The target is a bacterial Crp/Fnr family transcriptional regulator.

Target sequence: MHFVPKQQKLAADQQRLLDLFDRLDSQQRQTLLSFAAFLSSQESVESEPEEEGIHEPKQIERPQEESVVKAIKRLSESYFMLERERLLDETSSLMMAHMMQGRDAESVIDELEALFARHYQNYLDDR

Starting binder sequence: PESPEEEARREVLPLARPRLERLLDIDGDEEEEALTREVARELHAAYPRILRAAIRRERRRRRRRRR

Co-folded model of the target and the binder:
């Protein structure tokens, strides 16, 4: 007499994926697994509608307390369409103002936000 | 004409830029803080020398203009 263990129920999308996988041949299965591995290795990026040519800034809220370095990282992520090299000299100058000249972080972050917004307006004007 | 402070900031910028790039590429709060302190020390050590040189250049330019 044998007990047959109860199989765990899969989610609907998981079951659909398995059904499709069963219909693939060996080479197609390898291709699917390679693509899935590629997708799983990507950073999680929210799916936004992609418009060709014009991108809008991501909406990332400014924390109440934030370092200048973290603000530059946040603004660079929000304004991903702007070329990093164009901003590098100006962001470096503001970082130096904070680190060497004692300007408070909040004031420097305000200037960083204005800097990125100005460059975004230039990006829009250039389109 | 550019002030000595503006000249010095322009001359320090090539030192600051690669260090900012490293800070932007680092993940992790502890590593970011450690690198931030290191960068601040390096820039703070370099800037006074660069500023003094810029002040000396401006003083030499002023003396030449008066002659």

All structures here are predicted, and every binding outcome is computed from their interfaces rather than measured.

The first design makes two substitutions in the binder, L13Y and L43W. In the starting binder, our initial reference, L13 on helix 1 rests against the target's D89 and S92, while L43 on helix 2 meets the target's M100. Checked in silico, the pair looks like a downgrade. W43 spreads across target residues M95, M96, M99 and M100, but Y13 only grazes D89, and the binder's A16 loses touch with M96. The losses on helix 1 may outweigh the added packing, though neither substitution is tested alone.

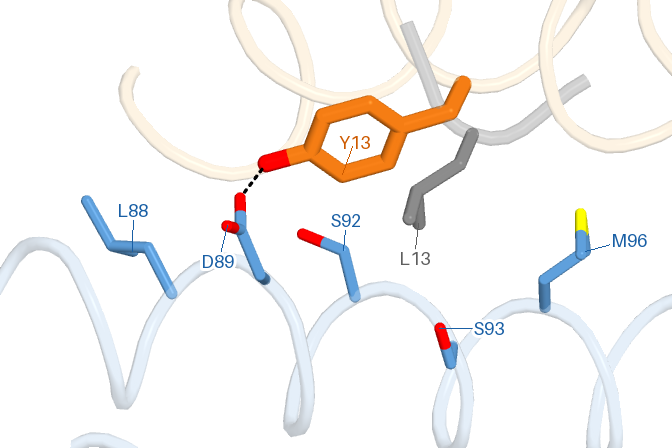
L13Y, with the old side chain in gray, the new one in orange, and target residues L88, D89, S92, S93 and M96 in blue. Throughout, dashed lines are the polar contacts of just the one model drawn; the discussion ignores those that don't recur across predictions.

Next, A16Q and A40Y enlarge two alanines. A16 on helix 1 touches the target's M96, and A40 on helix 2 touches its M99. Together they are expected to lower affinity for the target. Y40 still meets M99, but Q16 finds no lasting partner. Glutamine may be too long and polar for a snug spot against methionine, although the tyrosine could share the blame.

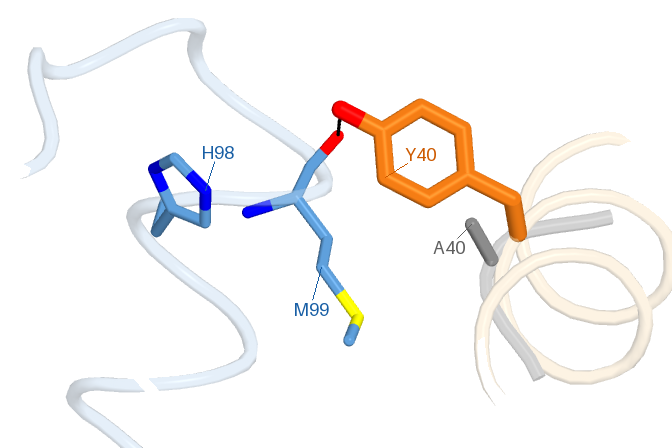
A40Y beside the target's H98 and M99.

E32A and T36A trim two side chains on helix 2. E32 lies against the target's V69 and K70 and forms salt bridges with its K70 and K73, while T36 touches its M99. The predicted result is a large affinity loss. The binder can no longer be placed reliably on the target, so there are no new contacts to read. Removing the negative charge beside those lysines is a plausible cause, but the effect of T36A is mixed in.

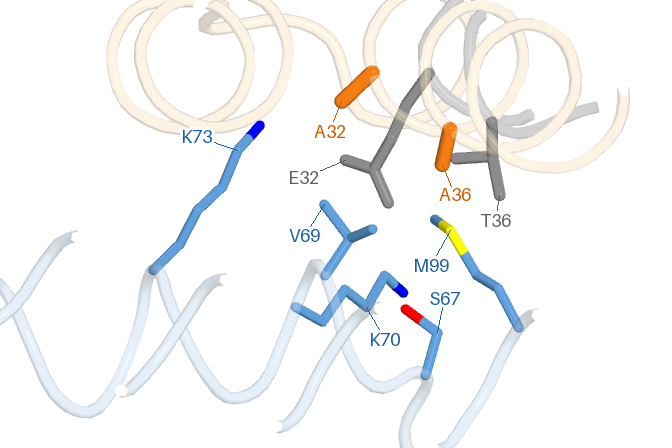
E32A and T36A with target residues S67, V69, K70, K73 and M99.

E32D keeps the charge facing the target's K70 and K73 and shortens the side chain by one carbon. In silico, this looks like a major downgrade. Again, no trustworthy bound arrangement emerges. Charge alone seems insufficient here, and glutamate's length may be needed to reach the lysines while also lying against the target's V69.

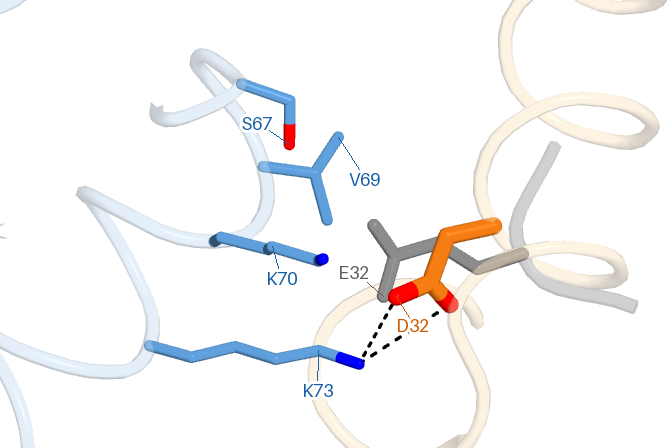
E32D with the target's S67, V69, K70 and K73.

On helix 1, R9L replaces an arginine that only brushes the target's M96 and Q101. The substitution is expected to lower affinity. L9 does settle against M96, so the contacts do not explain the loss. One possibility is that a long, charged side chain suits this edge of the interface better than a hydrophobic one.

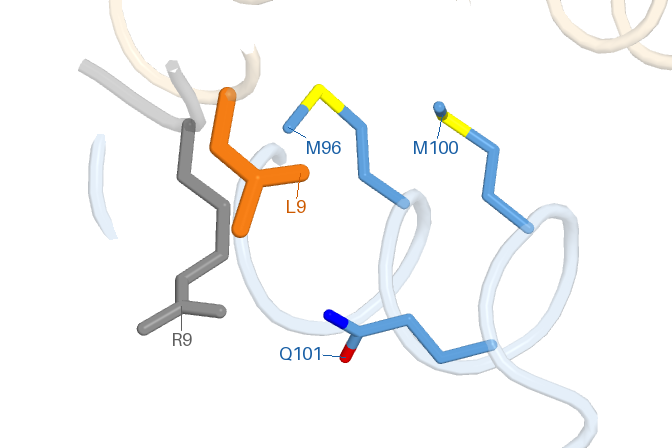
R9L near target residues M96, M100 and Q101.

L24W puts a large aromatic ring near the end of helix 1, where leucine touches the target's I72 and K73. This variant gives a predicted affinity gain and becomes the reference. W24 lies against target residues I72, S76, R84 and L88, and hydrogen-bonds to S76. Tryptophan probably suits the site because its broad ring covers more surface while its ring NH can pair with a polar group.

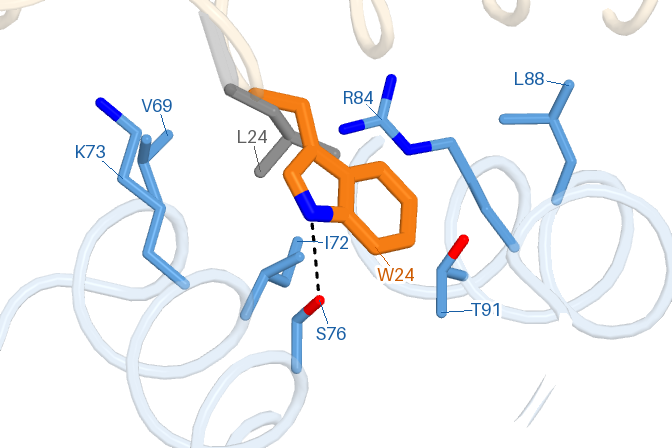
L24W among the target's V69, I72, K73, S76, R84, L88 and T91.

With W24 carried forward, A40N puts a polar amide where alanine meets the target's M99. The computed comparison looks like a wash, so the reference stays. N40 touches M99 as alanine does, suggesting that this position has room for a somewhat larger side chain but gains nothing from the amide.

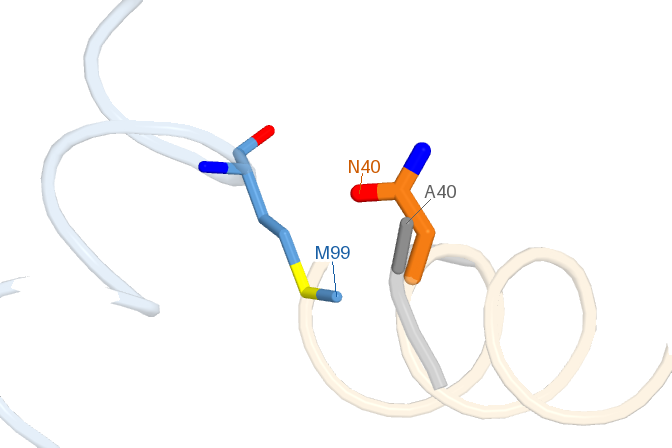
A40N next to the target's M99.

A16V adds two methyl groups to the alanine facing the target's M96. It is expected to lower affinity sharply. V16 holds no consistent contact, and the binder's L20 comes away from the target's L88 and T91. New contacts elsewhere, from binder W24 to target T91 and from binder T36 and L43 to target M99, do not compensate. Both valine and glutamine lose the contact that alanine makes, which suggests that helix 1 needs a small residue here to sit close.

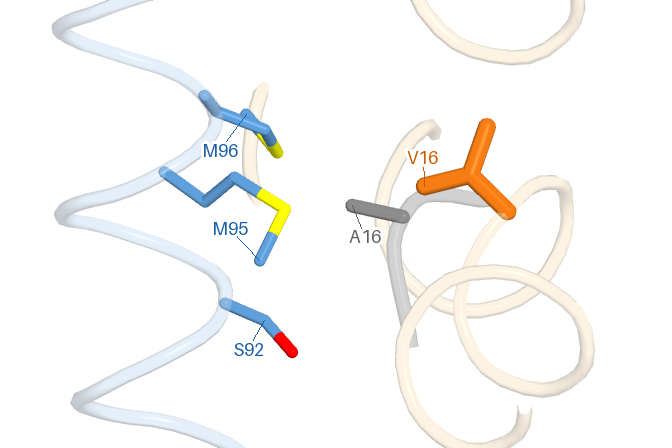
A16V with target residues S92, M95 and M96.

One helical turn earlier, V12Y replaces a valine that touches the target's M96 and M100 in the reference. The prediction is a large loss of affinity. Y12 keeps M96 but lets go of M100. The binder's L23 picks up the target's M95, while its L20 again loses the target's L88 and T91. The bulky ring may shift the helix enough to disturb packing two turns away.

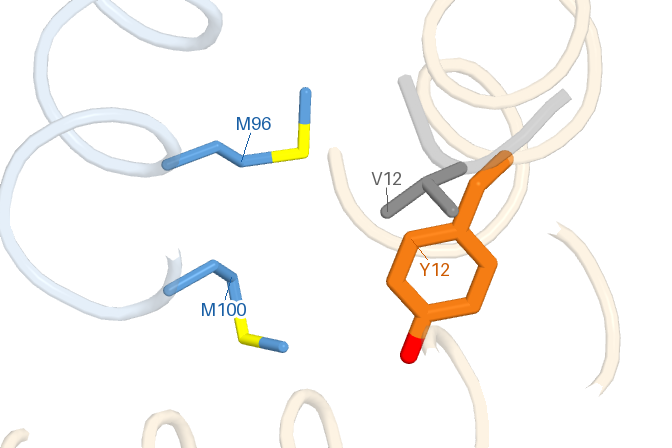
V12Y beside the target's M96 and M100.

R9I returns to the arginine that skims the target's M96 and Q101, this time with isoleucine. Checked computationally, it looks like a severe downgrade, and the binder's placement becomes uncertain. Both hydrophobic replacements thus fare worse than arginine. Isoleucine also branches close to the backbone, which is less favorable in a helix and may add to the cost.

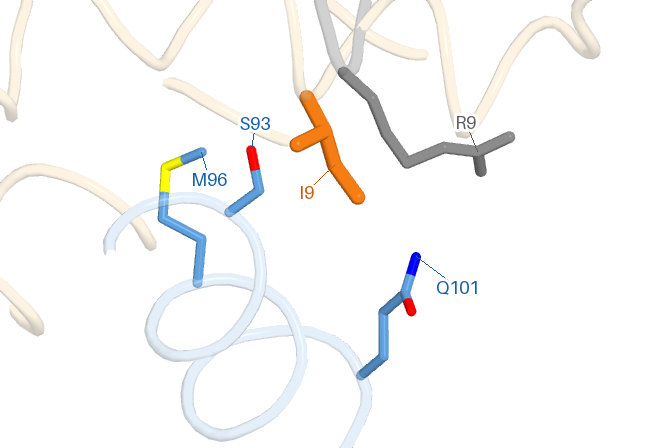
R9I with target residues S93, M96 and Q101.

L13W enlarges a leucine that sits against the target's D89, S92 and M96 in the reference. This substitution is expected to weaken binding greatly. The model yields no dependable complex to inspect. Taken with the earlier design containing L13Y, the result suggests that this space fits leucine but has trouble holding a large, rigid ring.

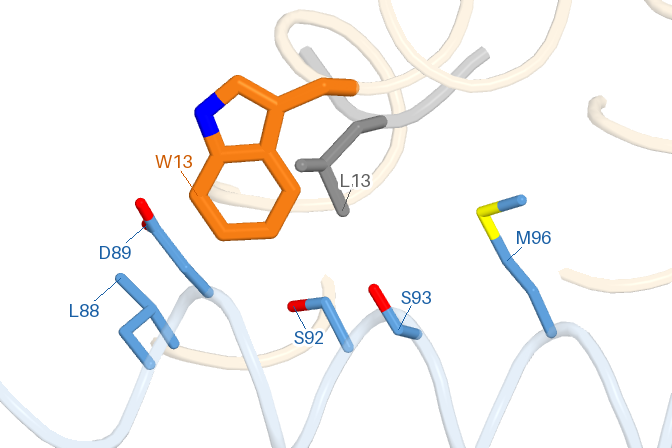
L13W among the target's L88, D89, S92, S93 and M96.

E21M removes a negative charge from helix 1, where glutamate touches the target's L88 and lies close to its similarly charged E85. Predicted affinity falls steeply. M21 retains L88 and the binder's L20 gains the target's I72, but the binder's W24 loses its packing against the target's S76. These modest shifts do not readily explain so large a drop. Any relief of charge repulsion may be outweighed by losing a polar side chain here.

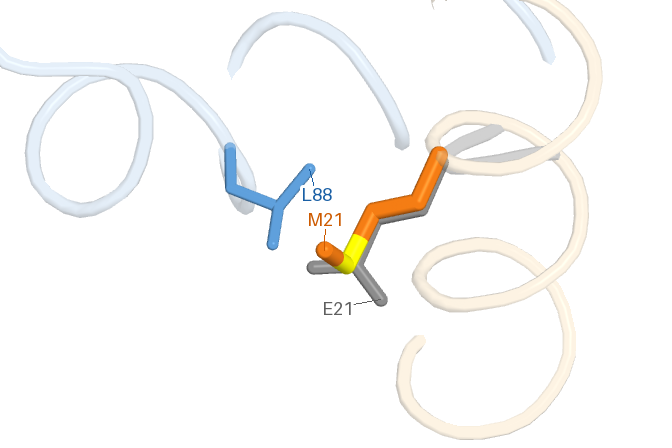
E21M beside the target's L88.

In the loop between the binder's helices, I26Q changes a residue whose backbone hydrogen-bonds to the target's K73. In silico it looks like a wash, and it is not carried forward. Q26 makes the same bond. Because that interaction uses the main chain, the side chain probably matters little to it.

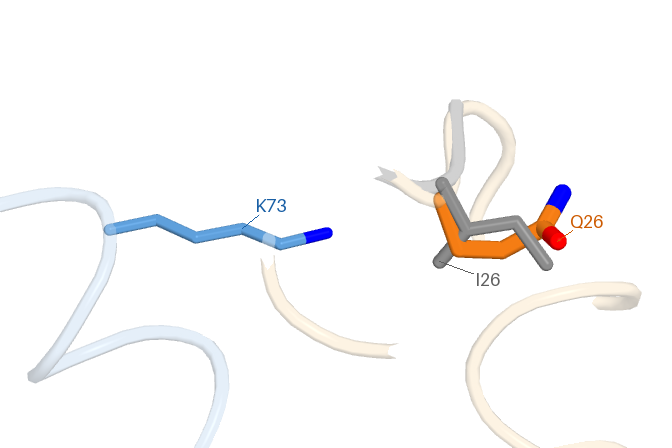
I26Q with the target's K73.

P18F replaces a proline within helix 1 that has no regular contact with the target. The substitution is expected to raise affinity, and it joins W24 in the reference. F18 makes no lasting contact either, but other binder residues do more: R17 gains a salt bridge to the target's E85, L20 reaches its I72, and L43 meets its M99. The benefit is probably indirect. Proline lacks the backbone NH used in helical hydrogen bonds, so replacing it may let the helix seat better.

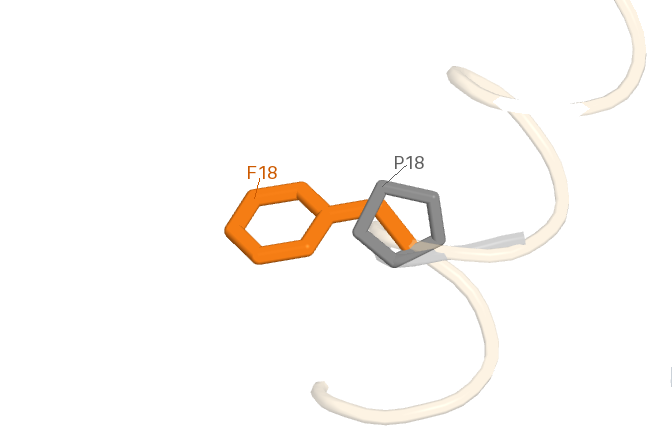
P18F, with no target residue close enough to be drawn.

L23M swaps a branched side chain for a longer, more flexible one late in helix 1. L23 touches the target's V69 and hydrogen-bonds through its backbone to the target's K73. The variant shows a large predicted affinity loss. M23 keeps V69 and reaches the target's M95, but the backbone bond disappears, as does the salt bridge from binder E32 to target K70. Leucine's shape may hold this region in line with the lysines.

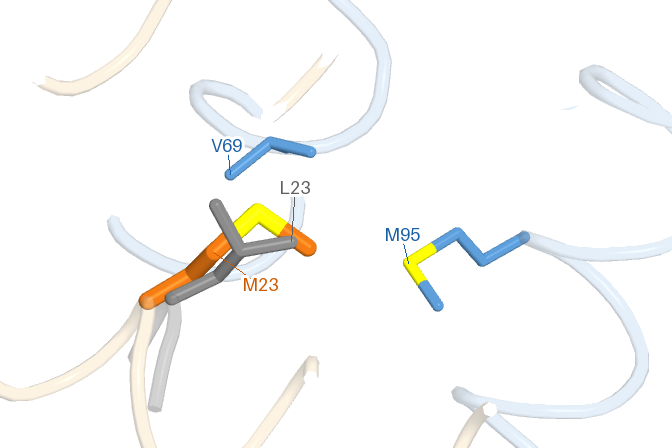
L23M with target residues V69 and M95.

The next design combines W24L with H44N. W24 covers the target's I72, S76, R84 and L88 and hydrogen-bonds to S76, while H44 on helix 2 hydrogen-bonds to the backbone of the target's M99. Checked in silico, the pair looks like an upgrade, and it becomes the reference with F18 retained. The restored L24 touches target residues I72, K73 and R84. N44 keeps the bond to M99 and adds contact with the target's M100. The compact amide may fit better there, but H44N is never tested alone, and leucine may behave differently now that the proline is gone, so the credit belongs to the pair.

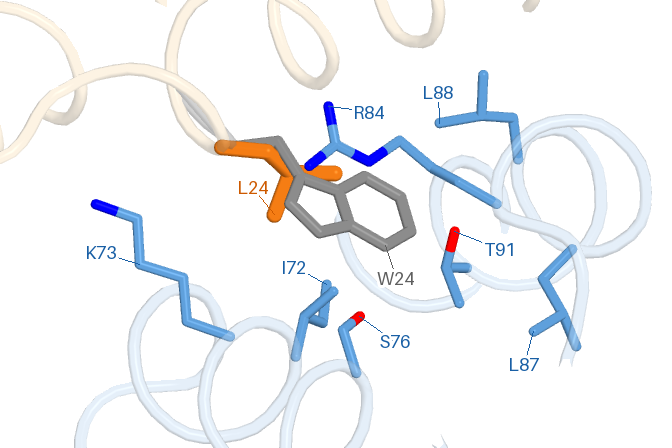
W24L among the target's I72, K73, S76, R84, L87, L88 and T91.

E21Q and R22Q neutralize two neighbors on helix 1. E21 touches the target's L88 near its E85, while R22 has no settled target partner. The pair is expected to leave affinity about intact, and the reference is unchanged. Q21 still meets L88 and Q22 remains unengaged, so these opposite charges appear dispensable, at least when removed together.

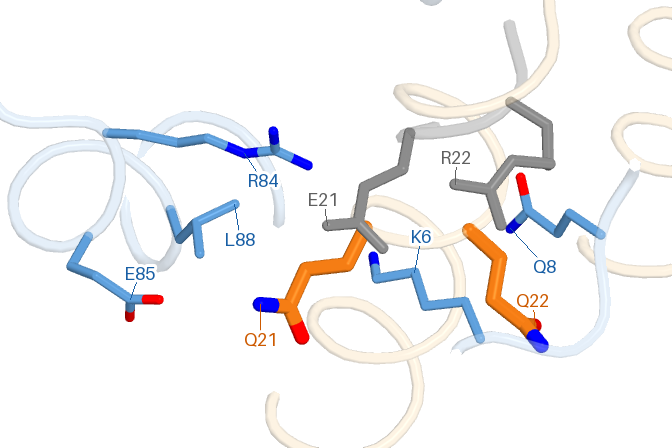
E21Q and R22Q with target residues K6, Q8, R84, E85 and L88.

R17L replaces the helix 1 arginine that forms salt bridges with the target's E85 and D89 and leans on its L88. The predicted outcome is a large affinity loss. L17 touches the target's L88 and S92, but the salt bridges are gone. The binder's F18 and E21 now meet the target's S34 and F38, respectively, hinting at a rearranged complex. Leucine can mimic arginine's hydrocarbon stem, but the charged tip probably anchors the helix on this acidic patch.

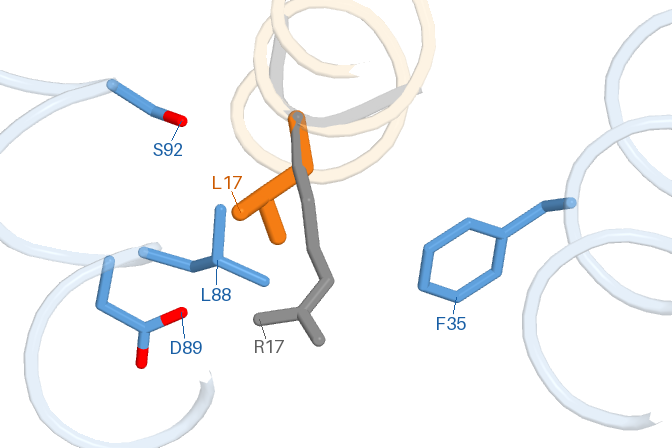
R17L, with the old binder laid onto the new pose, and target residues F35, L88, D89 and S92.

E21Q on its own changes the glutamate beside the target's L88 and E85 while leaving the binder's R22 in place. By computation it looks like a wash, and it is not kept. Q21 preserves the contact with L88. Since glutamine is tolerated and methionine fared badly in an earlier reference, polarity seems to matter more here than charge.

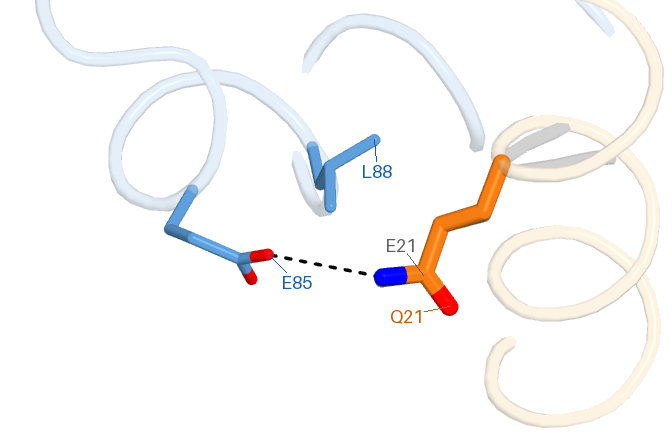
E21Q beside the target's E85 and L88.

The best design overall comes from the W24L and H44N step. With position 24 back to leucine, it differs from the start only by P18F and H44N. It is predicted to bind far better than the starting binder, and its interface is modelled with confidence.

Final binder sequence: PESPEEEARREVLPLARFRLERLLDIDGDEEEEALTREVARELNAAYPRILRAAIRRERRRRRRRRR

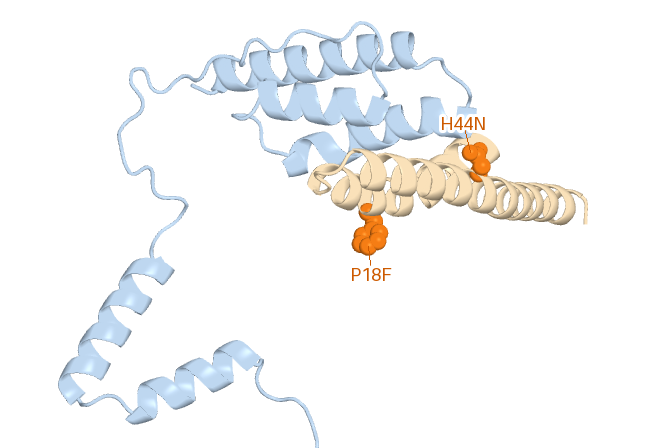
The whole final complex, with the target in pale blue, the binder in pale orange, and side chains that differ from the start as orange spheres.

For this target, the predictions favor a closely seated first helix with small to medium aliphatic side chains. Binder residues V12, L13 and A16 gather around the target's M96, L20 lies among its I72, L88, T91, S92 and M95, and L23 meets its V69. Position 24 accepts leucine or tryptophan, and position 18 does better with phenylalanine than with proline. On helix 2, the binder's V39, A40, L43, N44 and Y47 cover the target's M99 and M100, with N44 also bonding to the target backbone.

Around that core, the predictions favor charges with enough reach: the binder's R17 for the target's E85 and D89, and the binder's E32 for the target's K70 and K73. Binder residues D25 and D29, never varied, pair with the target's R84 and K70, respectively. Binder position 9 does best as arginine among the residues tried, and position 21 as glutamate or glutamine. The changes to avoid in the binder are aromatic rings at 12 or 13, extra bulk at 16, methionine at 23, a shorter side chain at 32, and hydrophobic replacements at 9, 17 or 21.